# Side-chain changes in a minibinder against an archaeal MPN domain

The site on this target, an MPN domain-containing protein from a Candidatus Bathyarchaeota archaeon, posed a problem of mixed chemistry. Aliphatic and aromatic side chains lay among amides and charges, which are costly to bury without a partner. All structures and binding effects described here were computed rather than measured.

Target sequence: MLFKVKLNSAVLRKIFRHIKEPREQIGLLIGYLANDSLIVIDAACGEGASNDSYTVFSPGALAKVVDKIIKGKIRGNIVGWYHSHVGRGVFMSDVDVQTQLKLQQFSPYVIALVIDVVTGEFGIFSYDYRFGVVQFPEEQIEIL

Starting 70-residue binder: KKLKIKNFRYSLNTGEGMLKFFLSFVAVFMPPSEAYEAFDSIMEYLNITDEERIKRLRDKLDELIEFLSQ

Structure prediction before any mutation:
């Protein structure tokens, strides 16, 4: 459960460029597991979504990500997701928790990165089946 | 050991296994009708035309959607 997350600073810059507008946006985190640390090396940004059902990507956008990974043009795999809040703070809503729970049924190393576009703050979350949603403490996060 | 993640084991060192893993994300992030549209686009974009392979992959997506509906 408490693995270390190593987050390339270029990933944060890419995400912040994509969430520049004050709207909730979603994307995927790309990386791999090495030496019991989850290394996040890239992000794949969503193209927008319907308001009442969230869609991370258009079908074409997701296919492009899959194609690049399969062809070896991006090293790694999907290791998490991110989304933005507009001034409400860094936390996981009930919908966010349900999404994370579903993802963790397929991988124990999926993380959620939440960013508040107003404050510029972010947090990394996972779900612990004993304690519920948990935020990774600062000592478990390294910015590269 | 609480929850088991494991009914869905993928060989991530093969294209087929990686693609099935991605279908898990499709099933999680999209409602079923959109998931099948995404599936068709993924097959088309990746130029996967073998009907038997498409059926195996669609059957996998069906399985994932059904599992998540429980």
């Amino acid at each position: 459960m408490l693995f270390k997350v190593k987050l390339n600073s270029a990933v944060l810059r890419k995400i912040f460029r994509h969430i520049k507008e004050p709207r909730e946006q979603i994307g995927l985190l790309i990386g791999y597991l090495a030496n019991d640390s989850l290394i996040v090396i890239d992000a794949a940004c969503g193209e927008g979504a319907s308001n009442d059902s969230y869609t991370v990507f258009s079908p074409g956008a997701l296919a492009k990500v899959v194609d690049k990974i399969i062809k070896g043009k991006i090293r790694g795999n999907i290791v998490g997701w991110y989304h933005s809040h507009v001034g409400r703070g860094v936390f996981m809503s009930d919908v966010d928790v349900q999404t994370q729970l579903k993802l963790q049924q397929f991988s124990p190393y999926v993380i959620a990165l939440v960013i508040d576009v107003v404050t510029g703050e972010f947090g990394i979350f996972s779900y612990d089946y004993r304690f519920g949603v948990v935020q990774f403490p600062e000592e478990q996060i390294e910015i590269l | 050991k609480k929850l088991k993640i494991k009914n869905f084991r993928y060989s991530l060192n093969t294209g087929e296994g990686m693609l099935k893993f991605f279908l898990s994300f499709v099933a999680v992030f999209m409602p079923p009708s959109e998931a099948y549209e995404a599936f068709d686009s993924i097959m088309e974009y990746l130029n996967i035309t073998d009907e038997e392979r498409i059926k195996r992959l669609r059957d996998k997506l069906d399985e994932l959607i059904e599992f998540l509906s429980q």

Each design was made from, and compared with, the best design so far, termed the template.

## S24F

Once S24F was introduced, the design became a weaker predicted binder. S24, in binder helix 1, had rested against target F106, and the variant could not be placed reliably. There may have been too little room for a ring.

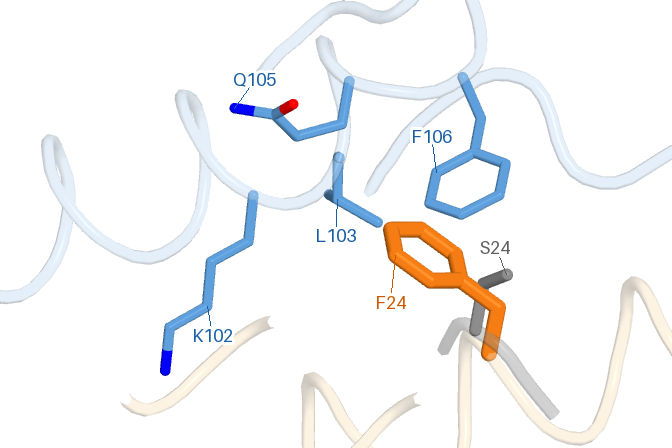
S24F near target K102, L103, Q105 and F106, with the old side chain gray, the new one orange and target residues blue. In every panel, a dashed line is a polar contact in that particular model; the text follows the consensus of the predictions, so the two can differ.

## E34I

Swapped into the template, E34I left predicted binding about the same. Neither side chain at this helix 2 position held a steady target contact, which probably explained why removing the charge mattered little.

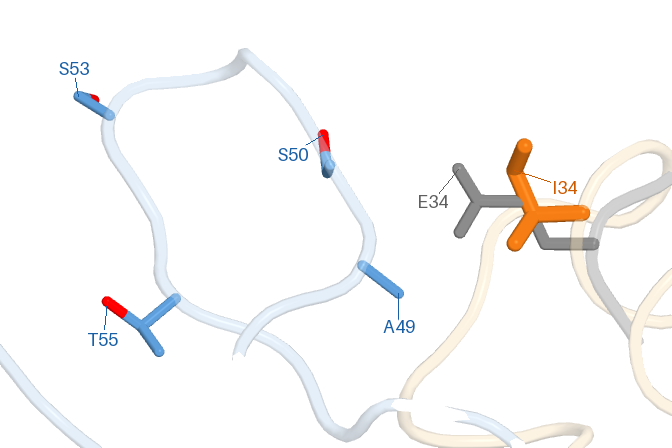
E34I with target A49, S50, S53 and T55.

## F29P

With F29P, the binder was predicted to bind far less readily. Binder F29 had nestled against target L28, W81, T99 and L103, and no dependable pose emerged without it. Proline probably both vacated this largely hydrophobic patch and distorted the end of helix 1.

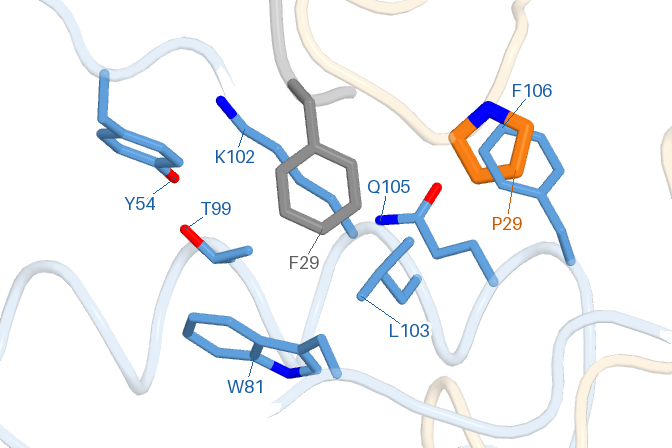
F29P overlaid on the template's pose, with target W81, T99 and L103.

## L64W

The L64W variant was predicted to associate about as readily as the template. In binder helix 3, tryptophan kept the leucine's contact with target F106 while binder F67 lost its own, suggesting that packing was merely redistributed.

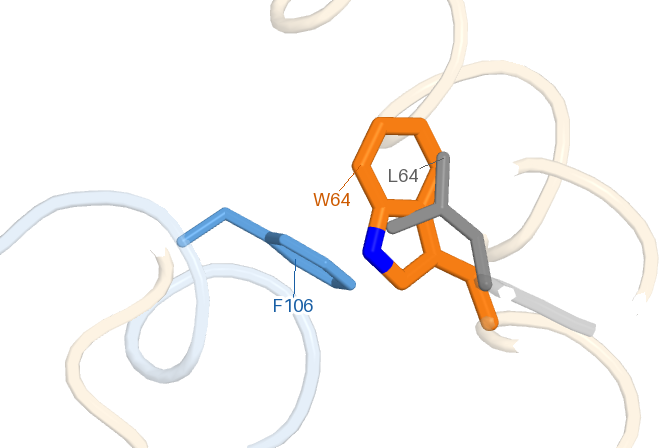
L64W beside target F106.

## F8L/V28A

Introducing F8L/V28A made the design a weaker predicted binder. Binder loop residue F8 had touched target F106, and V28 in helix 1 had met target K102, L103 and F106. The variant's placement was uncertain. Both changes trimmed nonpolar surface, and their effects could not be separated.

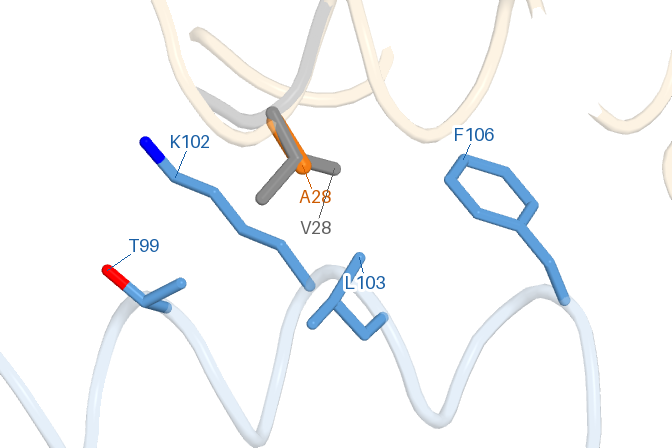
V28A with target T99, K102, L103 and F106.

## L3W

Placed in the template, L3W did not appreciably alter predicted binding. This binder loop position exchanged packing against target Y129 for packing against Q105, apparently an even trade.

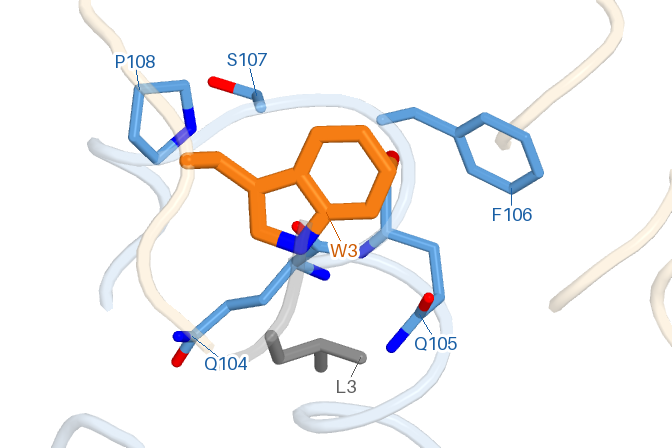
L3W near target Q105 and F106, with the template overlaid on the new pose.

## Y10R/F25D

Carrying Y10R/F25D, the binder was expected to bind far less readily. Binder Y10 had only grazed target F106 from a loop, whereas F25 in helix 1 had lain against target I78 and L103. No reliable complex was obtained. A carboxylate between aliphatic groups was a plausible cause, although neither change was tested alone.

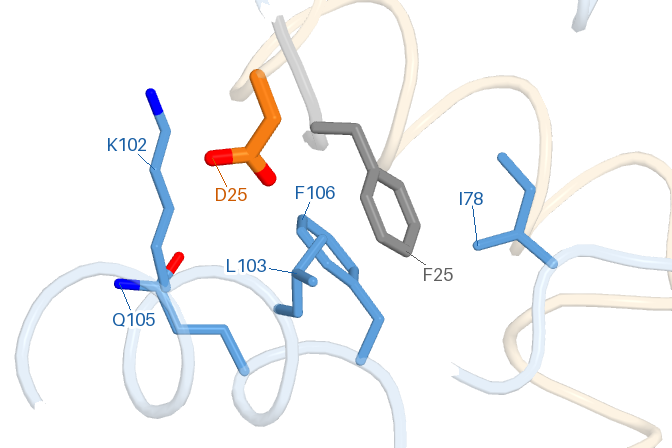
F25D with target I78, L103 and F106.

## F8W

The F8W variant associated about as readily as the template in the prediction. The larger ring only brushed target F106, and binder V28 lost that contact, while binder F22 and L46 reached target I70. These shifts may have cancelled out.

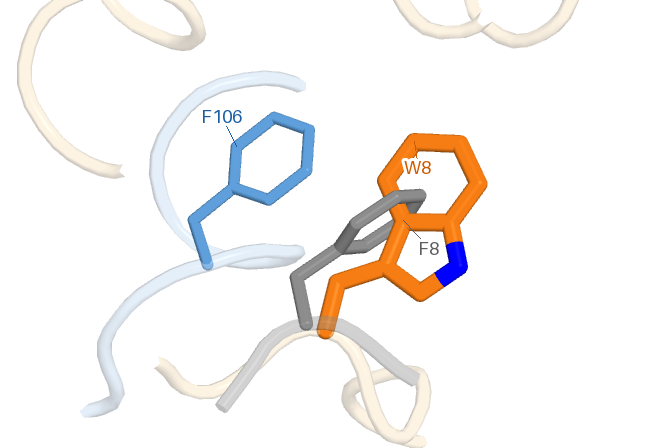
F8W beside target F106.

## L19K/F21K

Once L19K/F21K was introduced, predicted binding weakened, and the starting design remained the template. In binder helix 1, L19 had skimmed target V66 and F21 had leaned on target N77. The variant had no well-defined pose. Charge near a largely nonpolar face may have been unfavorable, but neither lysine could be singled out.

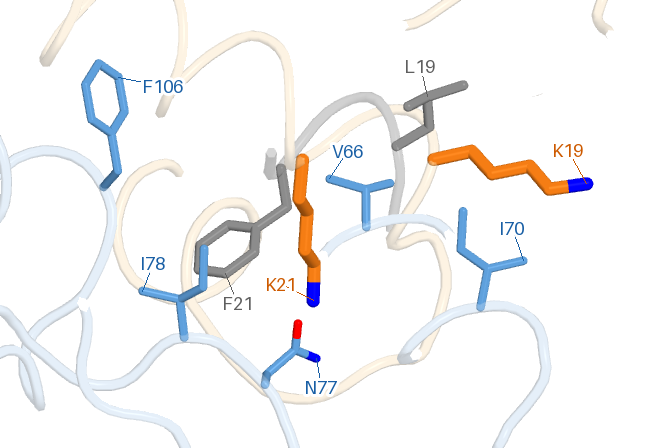
L19K/F21K overlaid on the template's pose, with target V66, I70, N77 and I78.

## F21Y

Swapped into the template, F21Y boosted predicted binding and was carried forward. Whereas phenylalanine had contacted target N77, tyrosine packed against target I78 and S107 and hydrogen-bonded to the I78 backbone. The hydroxyl apparently satisfied a main-chain polar group while the ring still supplied packing.

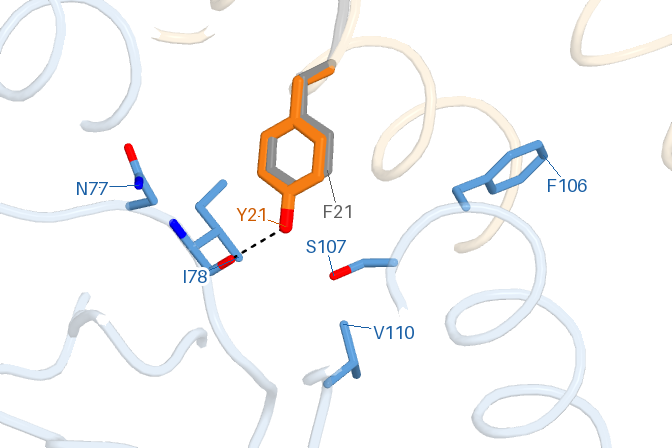
F21Y with target N77, I78 and S107.

## L68F

With L68F, the binder was predicted to bind far more readily, and the change was kept. In helix 3, F68 retained the leucine's contacts with target K102 and F106, added Q105, and hydrogen-bonded to K102 through its own backbone.

Binder K6 also gained a backbone hydrogen bond to target Q105, while binder F8 and Y10 settled against Q105 and F106, respectively. Binder L64 released target F106, and binder F67 released both Q105 and F106. The ring may thus have helped seat the binder's loop around this target pair.

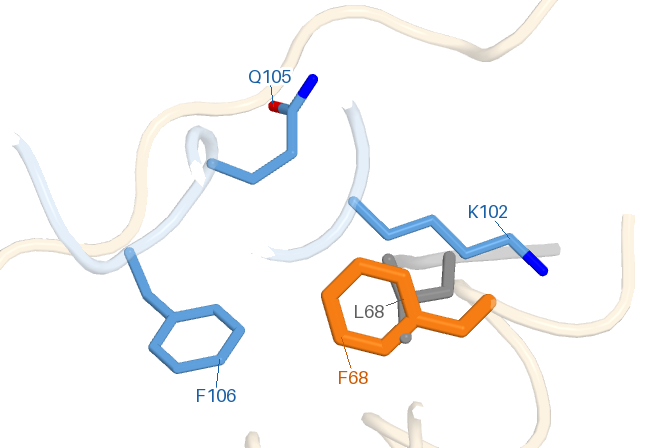
L68F with target K102, Q105 and F106.

## Y21W

The Y21W variant was predicted to associate far less readily than the template. By this stage, binder Y21 hydrogen-bonded to both target S107 and the I78 backbone. Tryptophan kept the I78 bond but exchanged S107 for target N77. Binder F8 lost its packing and main-chain pairing with target Q105, and binder F25 left target F106, although binder L64 regained it. The bulkier indole probably dislodged neighboring contacts.

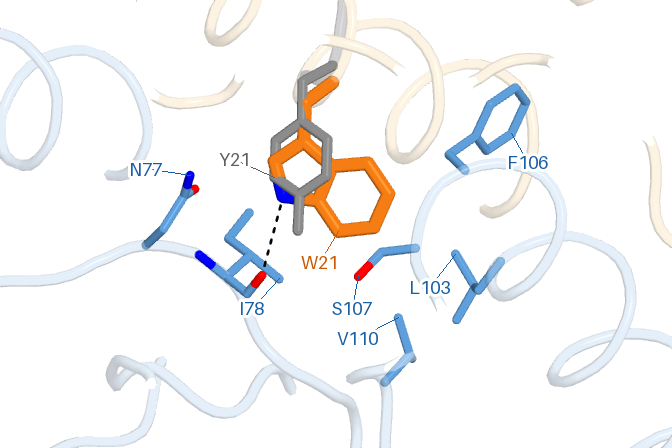
Y21W with target N77, I78, F106, S107 and V110.

## F68M

Introducing F68M produced a far weaker predicted binder. Methionine still touched target K102 and F106 but lacked the Q105 contact and the backbone bond to K102. Binder Y21 lost target S107 and binder F25 lost target F106, and renewed contacts from binder L64 and F67 did not compensate. A flexible hydrophobic chain seemed a poor substitute for a flat ring.

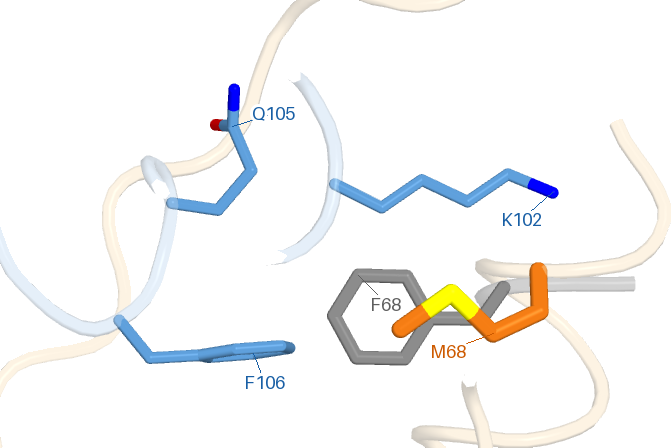
F68M with target K102, Q105 and F106.

## S41L

Placed in the template, S41L improved predicted binding and was retained. The serine in binder helix 2 had scarcely reached target P59, G60 and A63, whereas leucine packed against P59 and A63. Covering these small nonpolar residues apparently outweighed the lost contact between binder M30 and target F57.

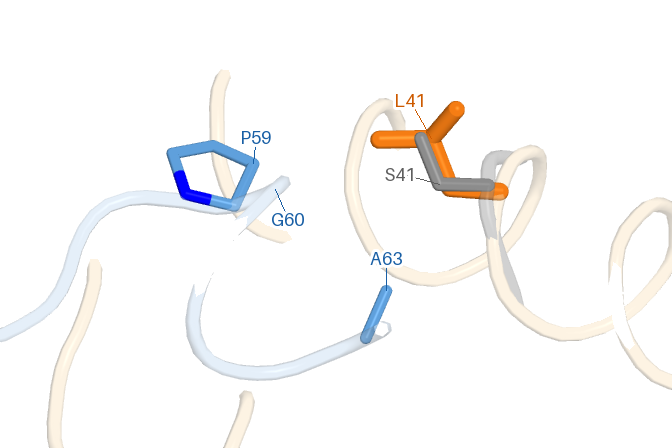
S41L with target P59, G60 and A63.

## V26A

Carrying V26A, the binder was predicted to bind more readily and became the template. The valine in helix 1 had pressed against target L62, which alanine hardly reached. The contacts did not explain the gain, though relief of crowding or alanine's greater helix propensity may have contributed.

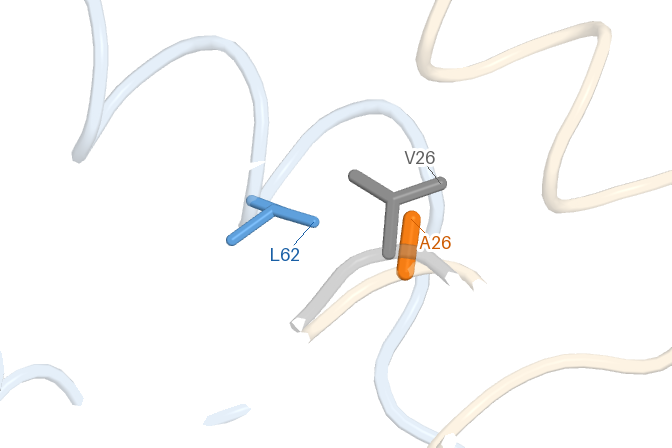
V26A beside target L62.

## K6Q/G15L

The K6Q/G15L variant was expected to associate more readily than the template, and both changes were kept. In helix 1, L15 reached target I70, where glycine had made no lasting contact. Binder Q6 packed against target Q105 in place of the lysine's backbone hydrogen bond. The backbones of binder L3 and I5 now bonded to Q105, with L3 also packing there.

Binder I5 lost target Y129, and binder F68 lost its backbone bond to target K102. The benefit could have come from the added nonpolar contact, the rearranged loop or both.

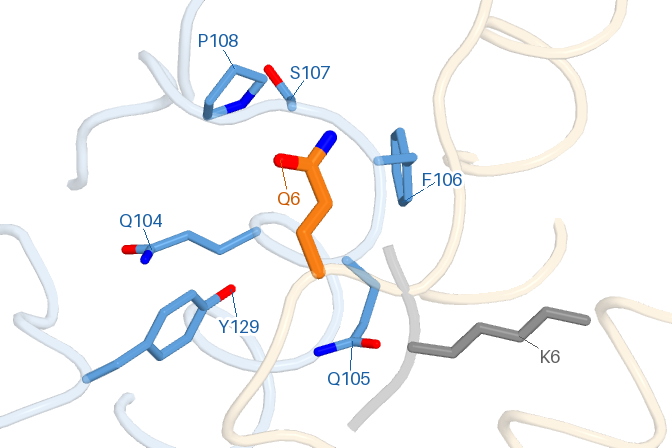
K6Q near target Q105 and Y129, with the previous template overlaid on the new pose.

## F25W

Once F25W was introduced, predicted binding became neither clearly tighter nor weaker, and the template stood. Tryptophan kept the contacts with target I78, L103 and F106 and added L28, G80 and V110. However, binder Y21 lost its hydrogen bond and packing with target S107, and binder V28 lost target F106, possibly offsetting the extra burial.

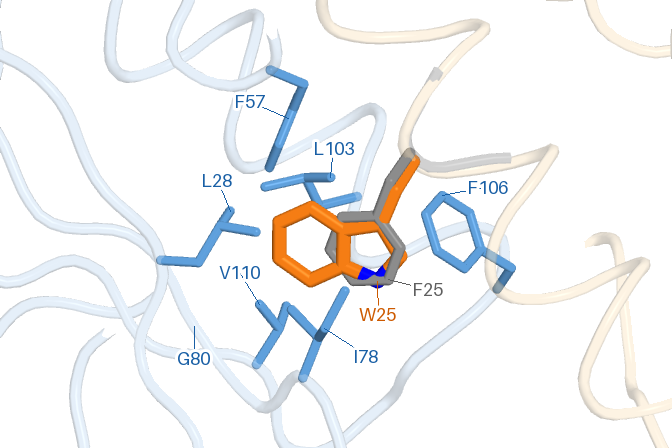
F25W with target L28, I78, G80, L103, F106 and V110.

## F68Q

Swapped into the template, F68Q impaired predicted binding and was not kept. Glutamine packed against and hydrogen-bonded to target K102 but gave up Q105 and F106. Binder L3 and I5 also lost their hold on target Q105, although binder L64 regained target F106. The polar bond apparently could not replace the ring's broader packing.

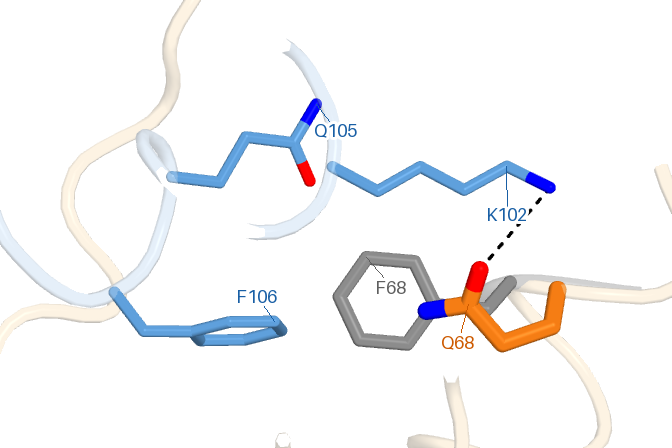
F68Q with target K102, Q105 and F106.

## K6Q/G15L/F21Y/V26A/S41L/L68F

The best design combined these changes. Its predicted binding was far better than that of the start, and its interface was modelled with confidence.

Final sequence: KKLKIQNFRYSLNTLEGMLKYFLSFAAVFMPPSEAYEAFDLIMEYLNITDEERIKRLRDKLDELIEFFSQ

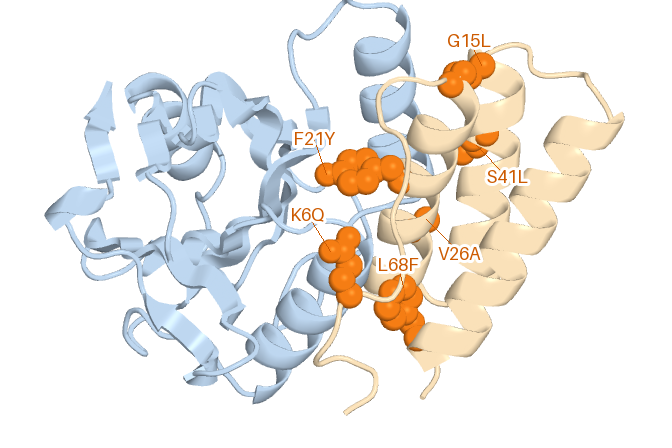
The final complex, with the target pale blue, the binder pale orange and side chains that differ from the start as orange spheres.

## What the predictions favored

The predictions favored a hydrophobic face on binder helix 1, with F22, F25, V28 and F29 covering the target surface around L28, V66, I78, W81 and L103. Binder position 25 accepted either phenylalanine or tryptophan, while alanine outperformed valine at 26. Leucine at 41 suited target P59 and A63, and leucine at 15, tested only alongside K6Q, extended the face to target I70.

Around target Q105 and F106, shape appeared to matter as much as hydrophobicity. Binder position 68 favored phenylalanine over leucine, methionine and glutamine, and the binder's N-terminal loop offered backbone hydrogen bonds to Q105. Position 21 favored tyrosine, which could bond to both target S107 and the I78 backbone.

The predictions disfavored phenylalanine at binder position 24, tryptophan at 21 and proline at 29, as well as paired changes that put charge into helix 1 or shrank F8 and V28. Tryptophan at 3, 8 or 64 and isoleucine at 34 brought no predicted benefit.